# Reading a nanobody interface on cephalosporin hydroxylase

The target is cephalosporin hydroxylase, possibly a single domain of it: MVWQNTRWLGVQILKMPLDLMIYQEIVYEVQPDLIIESGTFNGGSTLFFASMLELIGKGRVVSIDVAPQADLPVHPRITYVRGSSTDGEVIRQVNAMRNPGDVVLVNLDSDHSAPHVLSELRVYSHFVTTGSYLIVEDTNIHGHPVLPSHGPGPMEALDAFLQENDRFAVDESRHKFFVTFNPRGYLRKIK

The starting binder is a 118-residue nanobody: QVQLVESGGGLVQPGGSLRLSCVASGFTFSDYPMNWFRQAPGKEREFVAGVIEDGSFSYYADSVKGRFTVSRDDAKNTVYLQMNSLKPEDTGVYYCKRGYDDDGNALWGQGTQVTVSS

Here is the predicted structure of the unmutated complex.
Amino acid sequence: MVWQNTRWLGVQILKMPLDLMIYQEIVYEVQPDLIIESGTFNGGSTLFFASMLELIGKGRVVSIDVAPQADLPVHPRITYVRGSSTDGEVIRQVNAMRNPGDVVLVNLDSDHSAPHVLSELRVYSHFVTTGSYLIVEDTNIHGHPVLPSHGPGPMEALDAFLQENDRFAVDESRHKFFVTFNPRGYLRKIK
Amino acid sequence: QVQLVESGGGLVQPGGSLRLSCVASGFTFSDYPMNWFRQAPGKEREFVAGVIEDGSFSYYADSVKGRFTVSRDDAKNTVYLQMNSLKPEDTGVYYCKRGYDDDGNALWGQGTQVTVSS
């Protein structure tokens, strides 16, 4: 799969390139002061977000991982937080990065099990600001349409989350390329 | 005078309950997330619970989830910690902390003692 060989400024960025185009459109339209990312891995998407914020001229990225890589990208706009995204101390540290009036965007890409993704949705949905997005990555797994034997994953968590609240709506316009790893995963905060 | 004043601590038996209060003055309370920390004898101060500035979301250390509830009342400039099903390991001095200001400075209260013993 060629997407596994995609690099952002020399850092591997295991993302569908068409989704990266959608991400940059969202970041530009939202103008976030803070981007919260779960799942750092090797820092490719983290550096991508920081690059977009650098061009916008404002904002910062907080990236959360239980086991961060040793050679993560260094950028003045990036802060890395080690630990589980649903641990209270991690949540406290991430919240301490917010200022009053910040526009906040959240991207969830850590563990692909439905229980963990649902826990992240329940926590980090509260940080997303109205008009911004909560992006749920890899909703295509467990038969949507790939990896039918994976077991319940991000799509199943997304469905459960949307049954629990009315604060978010799927933004179908973000599927305009008809190819995405994140079907139904672009949630806009409507209230 | 910028300050935080905790109250409501005391001696309680295991399984009991206490409600702590922290009254804020000298700053715009609604602009800040509020946190509770605790310090057991001979240990480092540790995070217990927090609530974001608009009160819509609360977060907890694993050791207290399901037993403790943090809340805020902006009309009274007060943050509360309801502690249920108390255990001896909950013993310590409980501190209220305001989130950082523009200079990155923490604001702490003086603390209130909670003792859980049979």

Residues are numbered sequentially along each chain, not by an antibody scheme. Every structure and outcome here comes from computation, not measurement.

The site centers on a target helix carrying G88, E89, I91, R92 and N95, with R98 in the following loop and V123, H126 and F127 on another helical stretch. The binder meets it with CDR2, part of CDR1, and framework residues including F37 and F47. Each variant carries one binder mutation and is compared with the baseline, the best design so far.

## CDR2 and the target's H126 patch

What does F57W, a larger aromatic in CDR2, do?

Prediction: The variant ranks far worse. F57 packs against target V123 and H126, but with tryptophan no reliable bound arrangement emerges. The double ring may be too bulky here.

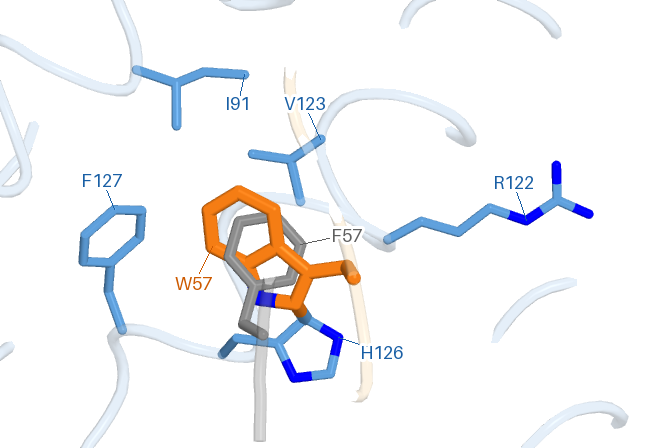
F57W near target V123, H126 and F127, with the old side chain gray, the new one orange and target residues blue. These views use one predicted model apiece and draw its polar contacts as dashes; some don't hold up in repeat predictions, and the text doesn't count them.

How does I52Y, also in CDR2, fare?

Prediction: It ranks worse. I52 only grazes target N95, R98, H126 and F127, and the tyrosine variant cannot be placed with confidence. Light contact need not mean room for a ring.

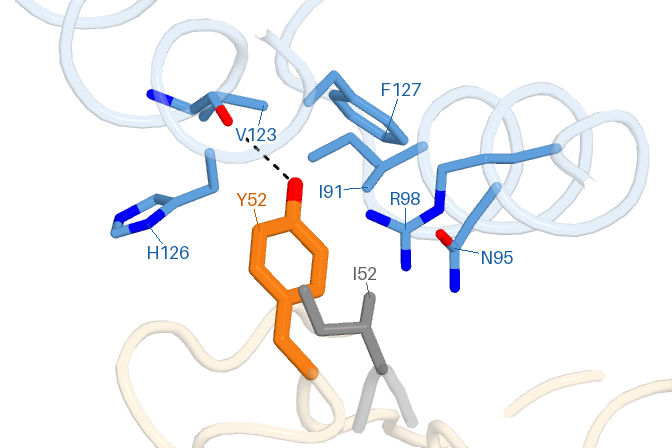
I52Y with target N95, R98, H126 and F127.

## Positions 35 and 57

What follows from N35R in CDR1?

Prediction: The predicted effect is strongly negative. N35 rests against target R92, and the variant has no dependable pose. Arginine adds length and a positive charge beside another positive charge, either of which could interfere.

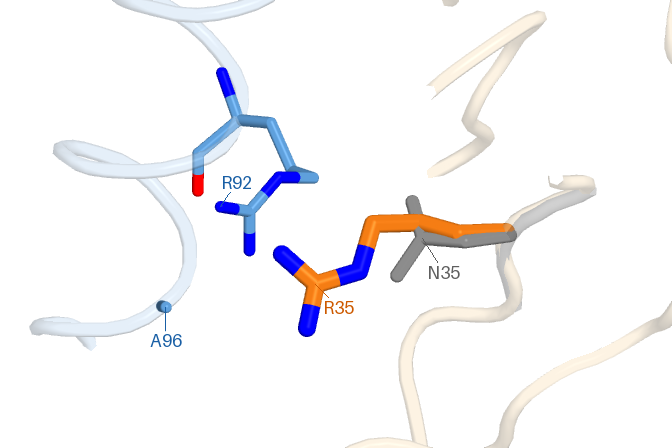
N35R laid onto the baseline pose, with target R92 and A96.

What about a small side chain at 57, with F57S?

Prediction: This variant is predicted to bind far more weakly. Its placement is uncertain, plausibly because serine offers little nonpolar surface to replace the ring against target V123 and H126.

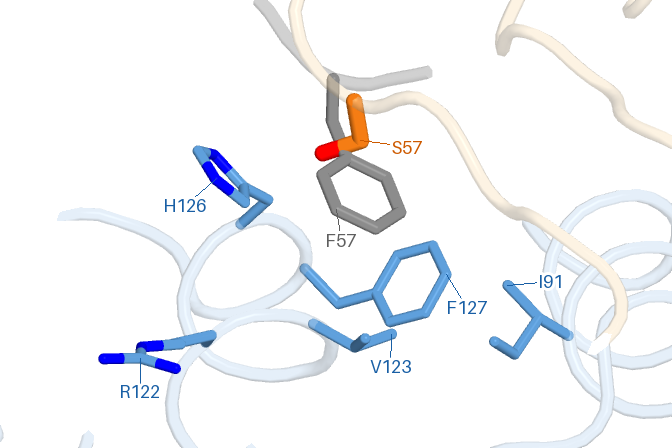
F57S with target V123, H126 and F127.

How does N35K compare with the baseline?

Prediction: It ranks far worse. Asparagine's contact with target R92 gives way to an unresolved complex. Like arginine, lysine is long and positive, so size and charge remain entangled.

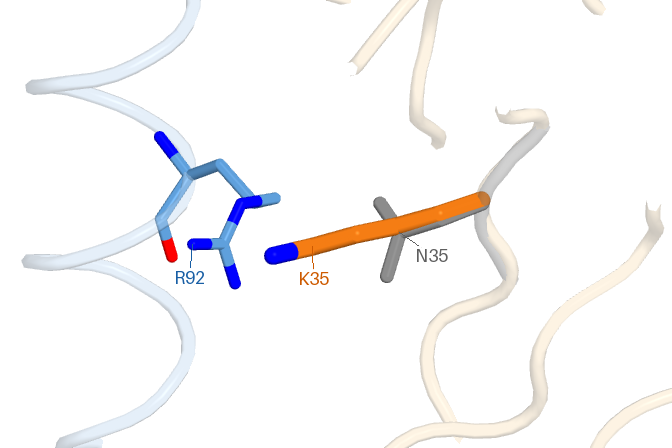
N35K laid onto the baseline pose, with target R92.

And the uncharged N35Q?

Prediction: The predicted effect is again strongly negative, with no trustworthy pose. Glutamine keeps the amide and adds one carbon, so charge alone cannot explain the sensitivity beside target R92.

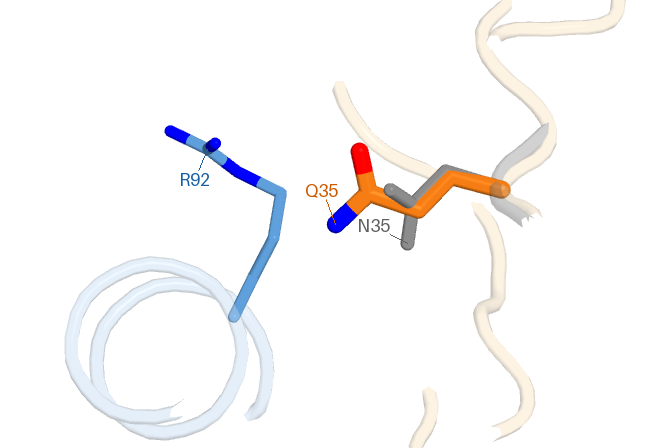
N35Q laid onto the baseline pose, with target R92.

What happens with F57L?

Prediction: The variant is predicted to bind far more tightly. Leucine keeps the contacts with target V123 and H126 and adds F127, while binder S56 gains a hydrogen bond to H126. A compact hydrophobic side chain seems to let CDR2 settle against this patch. F57L enters the baseline.

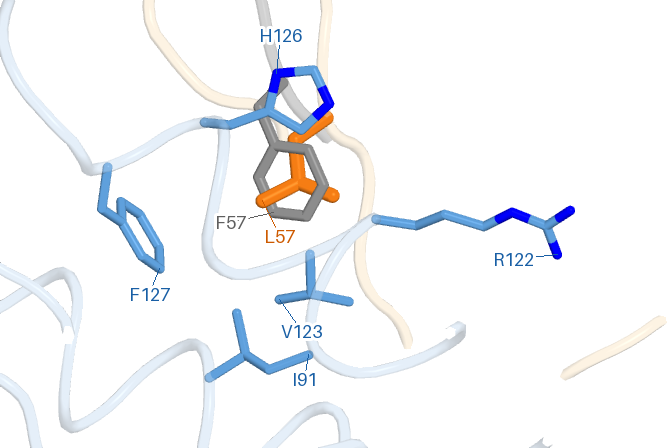
F57L with target V123, H126 and F127.

## CDR2 and neighboring position 35

Where does trimming CDR2 with I52V lead?

Prediction: It ranks worse. Isoleucine's faint contacts with target N95, R98, H126 and F127 do not persist with valine. Since tyrosine also ranks lower, the space appears suited to isoleucine's size.

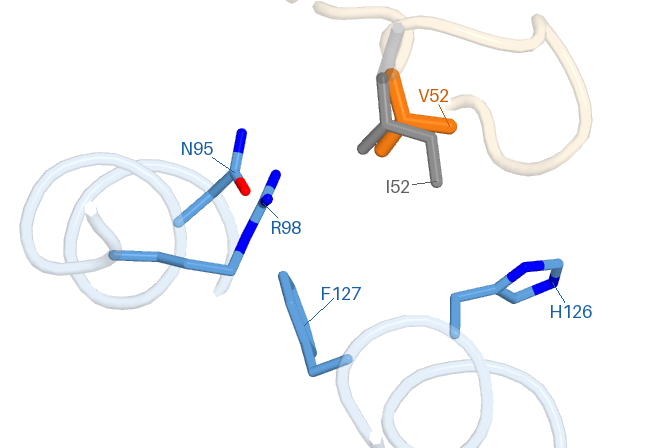
I52V with target N95, R98, H126 and F127.

What is the effect of Y59K in CDR2?

Prediction: Binding is predicted to be far weaker. Y59 packs on target I91 and R92 and hydrogen-bonds to N95, whereas the lysine variant lacks a convincing pose. Losing the ring and hydroxyl while bringing positive charge near R92 probably accounts for this.

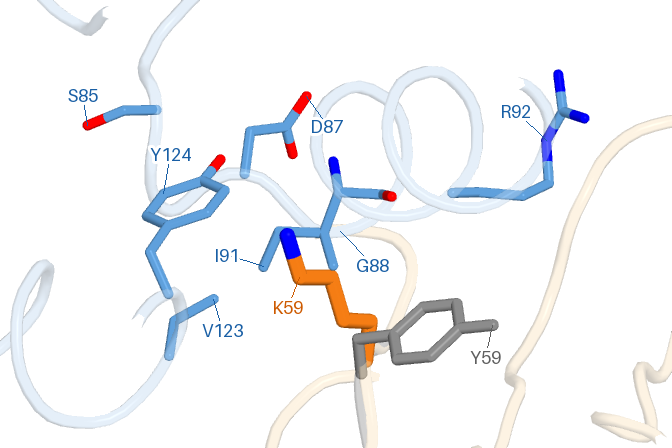
Y59K laid onto the baseline pose, with nearby target residues including I91 and R92.

How does N35Q behave alongside L57?

Prediction: It ranks far worse. N35 only brushes target R92 in this baseline, while glutamine packs against it. The contacts do not explain the drop, but they show that more contact is not automatically better.

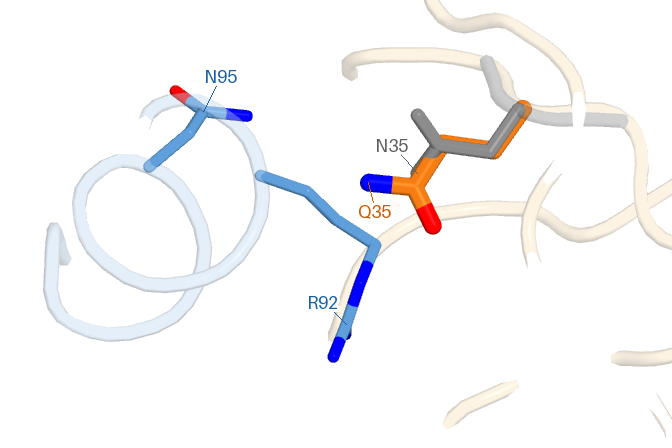
N35Q with target R92 and N95.

What does the polar mutation L57Q do?

Prediction: The predicted effect is strongly negative. Leucine's packing on target V123, H126 and F127 gives way to an uncertain pose. Glutamine is similar in size, which suggests that this patch needs nonpolar character.

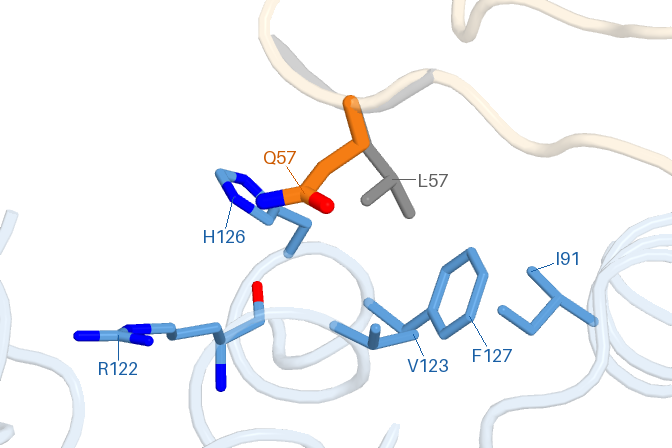
L57Q laid onto the baseline pose, with target V123, H126 and F127.

And leucine's isomer, in L57I?

Prediction: This variant ranks far worse and cannot be reliably positioned. Isoleucine is similarly hydrophobic but branches nearer the backbone, so shape also seems to matter against target V123, H126 and F127.

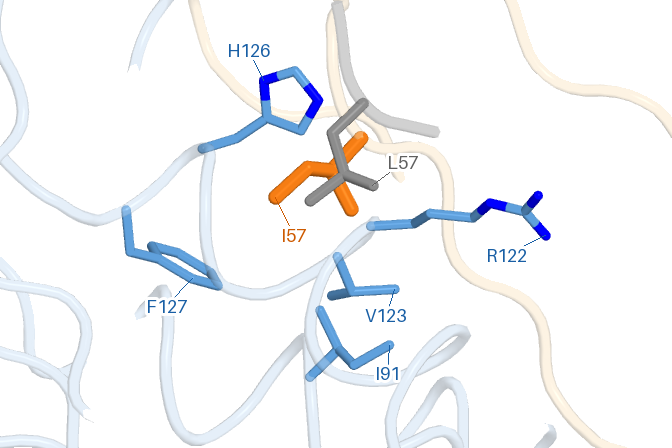
L57I with target V123, H126 and F127.

## The polar residues of CDR2

What does shortening an acid with E53D change?

Prediction: The predicted effect is neutral. Aspartate keeps the salt bridge to target R98, and binder N35 now packs on target R92. The flexible arginine can apparently reach either acid. The baseline keeps E53.

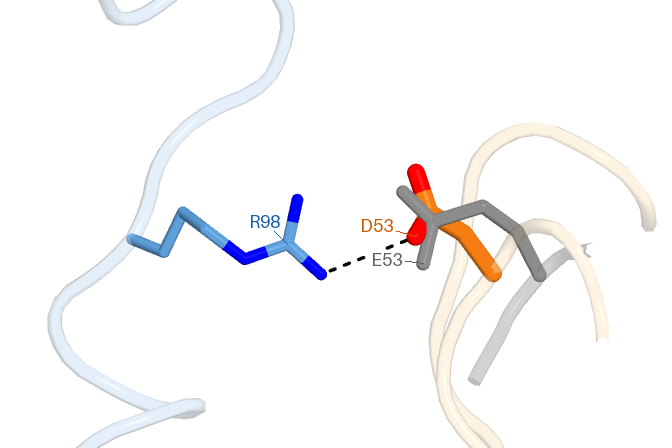
E53D with target R98.

How does S56I turn out?

Prediction: It is predicted to bind far more weakly. Serine's hydrogen bond to target H126 becomes a packing contact, and binder N35 again packs on target R92. Isoleucine has no hydroxyl, so the lost polar pairing is a likely cause.

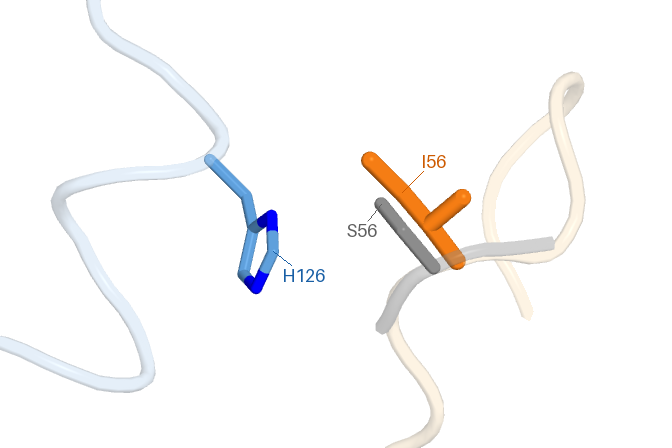
S56I with target H126.

## CDR1 and CDR3

What comes of P33W in CDR1?

Prediction: The variant ranks far worse. Proline lightly touches target N95, and tryptophan leaves the complex poorly defined. It may crowd the target or alter a loop shape that proline's rigid ring supports.

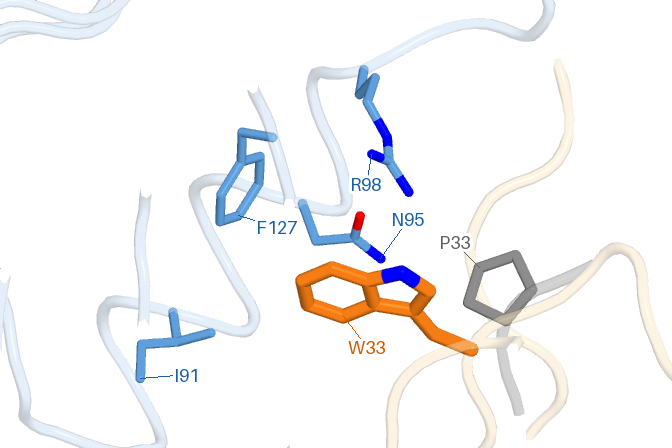
P33W with target I91, N95, R98 and F127.

What does G104E do in CDR3?

Prediction: The predicted effect is strongly positive. Neither glycine nor glutamate holds a lasting target contact. Elsewhere, binder Y100 gains packing on target R98 and P100, and binder P33 on target N95. The effect looks indirect, perhaps through a changed CDR3 shape. G104E joins F57L in the baseline.

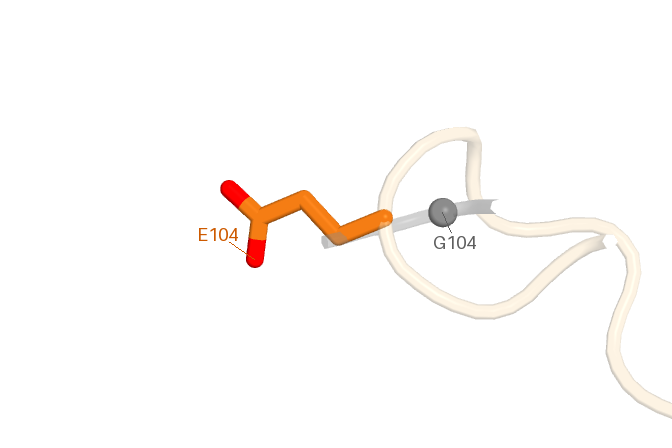
G104E, with no target residue close enough to be drawn.

How does the smaller N35S fare?

Prediction: It ranks far worse. Serine loses the slight contact with target R92. Binder S56 gains packing on target H126, but other binder contacts vanish: P33 with target N95, F47 with target E89, and D101's backbone hydrogen bond with target A96. With longer and shorter replacements all ranking lower, asparagine may help position the surrounding interface.

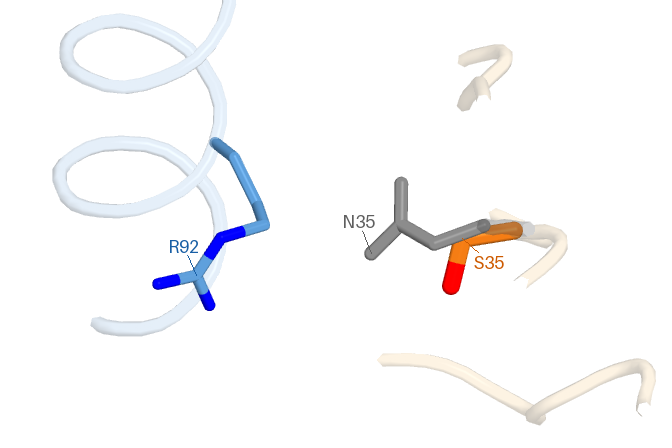
N35S with target R92.

## Position 59 and the target helix

What does Y59K do with E104 present?

Prediction: Once more, binding is predicted to be far weaker, and no clear pose emerges. The CDR3 change evidently does not make up for removing tyrosine, with its packing on target I91 and R92 and its hydrogen bond to N95.

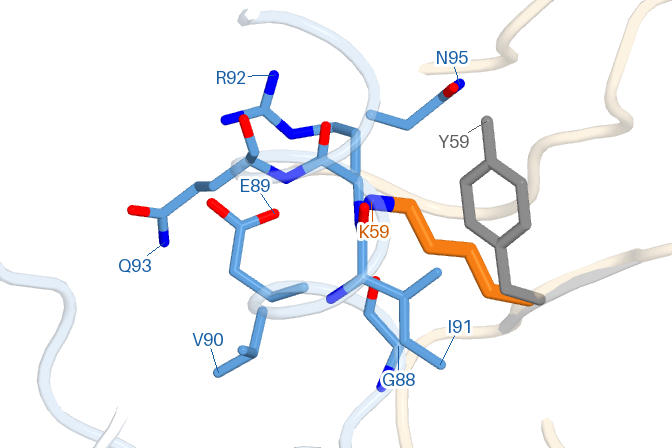
Y59K laid onto the baseline pose, with nearby target residues including I91, R92 and N95.

## The whole interface

The best design carries F57L and G104E, ranks far better than the start and has a confidently predicted interface: QVQLVESGGGLVQPGGSLRLSCVASGFTFSDYPMNWFRQAPGKEREFVAGVIEDGSLSYYADSVKGRFTVSRDDAKNTVYLQMNSLKPEDTGVYYCKRGYDDDENALWGQGTQVTVSS

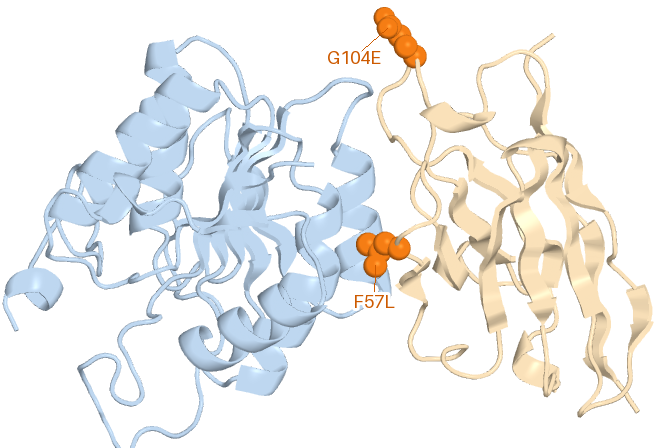
The final complex, with the target pale blue, the binder pale orange and the side chains that differ from the start as orange spheres.

Against the target's V123, H126 and F127 patch, the predictions favor leucine at binder position 57 over aromatic, polar or beta-branched alternatives. Beside it, they favor S56 for its hydrogen bond to target H126, and I52, which packs on that histidine in the final model.

Along the target helix, they favor binder Y59 for packing on I91 and R92 and hydrogen bonding to N95, with P33 and N35 left unchanged. Framework F37 and F47 also cover target R92, though neither is varied here.

At the target loop, either acid at binder position 53 pairs with R98. Binder Y100 lies against target R98, N99 and P100, and binder D101 forms a backbone hydrogen bond with target A96. Glutamate at binder position 104 is favored despite having no steady contact of its own. Binder D62 remains near the like-charged target D87, with untested consequences.

The predictions argue against long, positive side chains near target R92, bulky rings at binder positions 33 and 52, and trading the hydrogen bond at 56 for hydrophobic contact.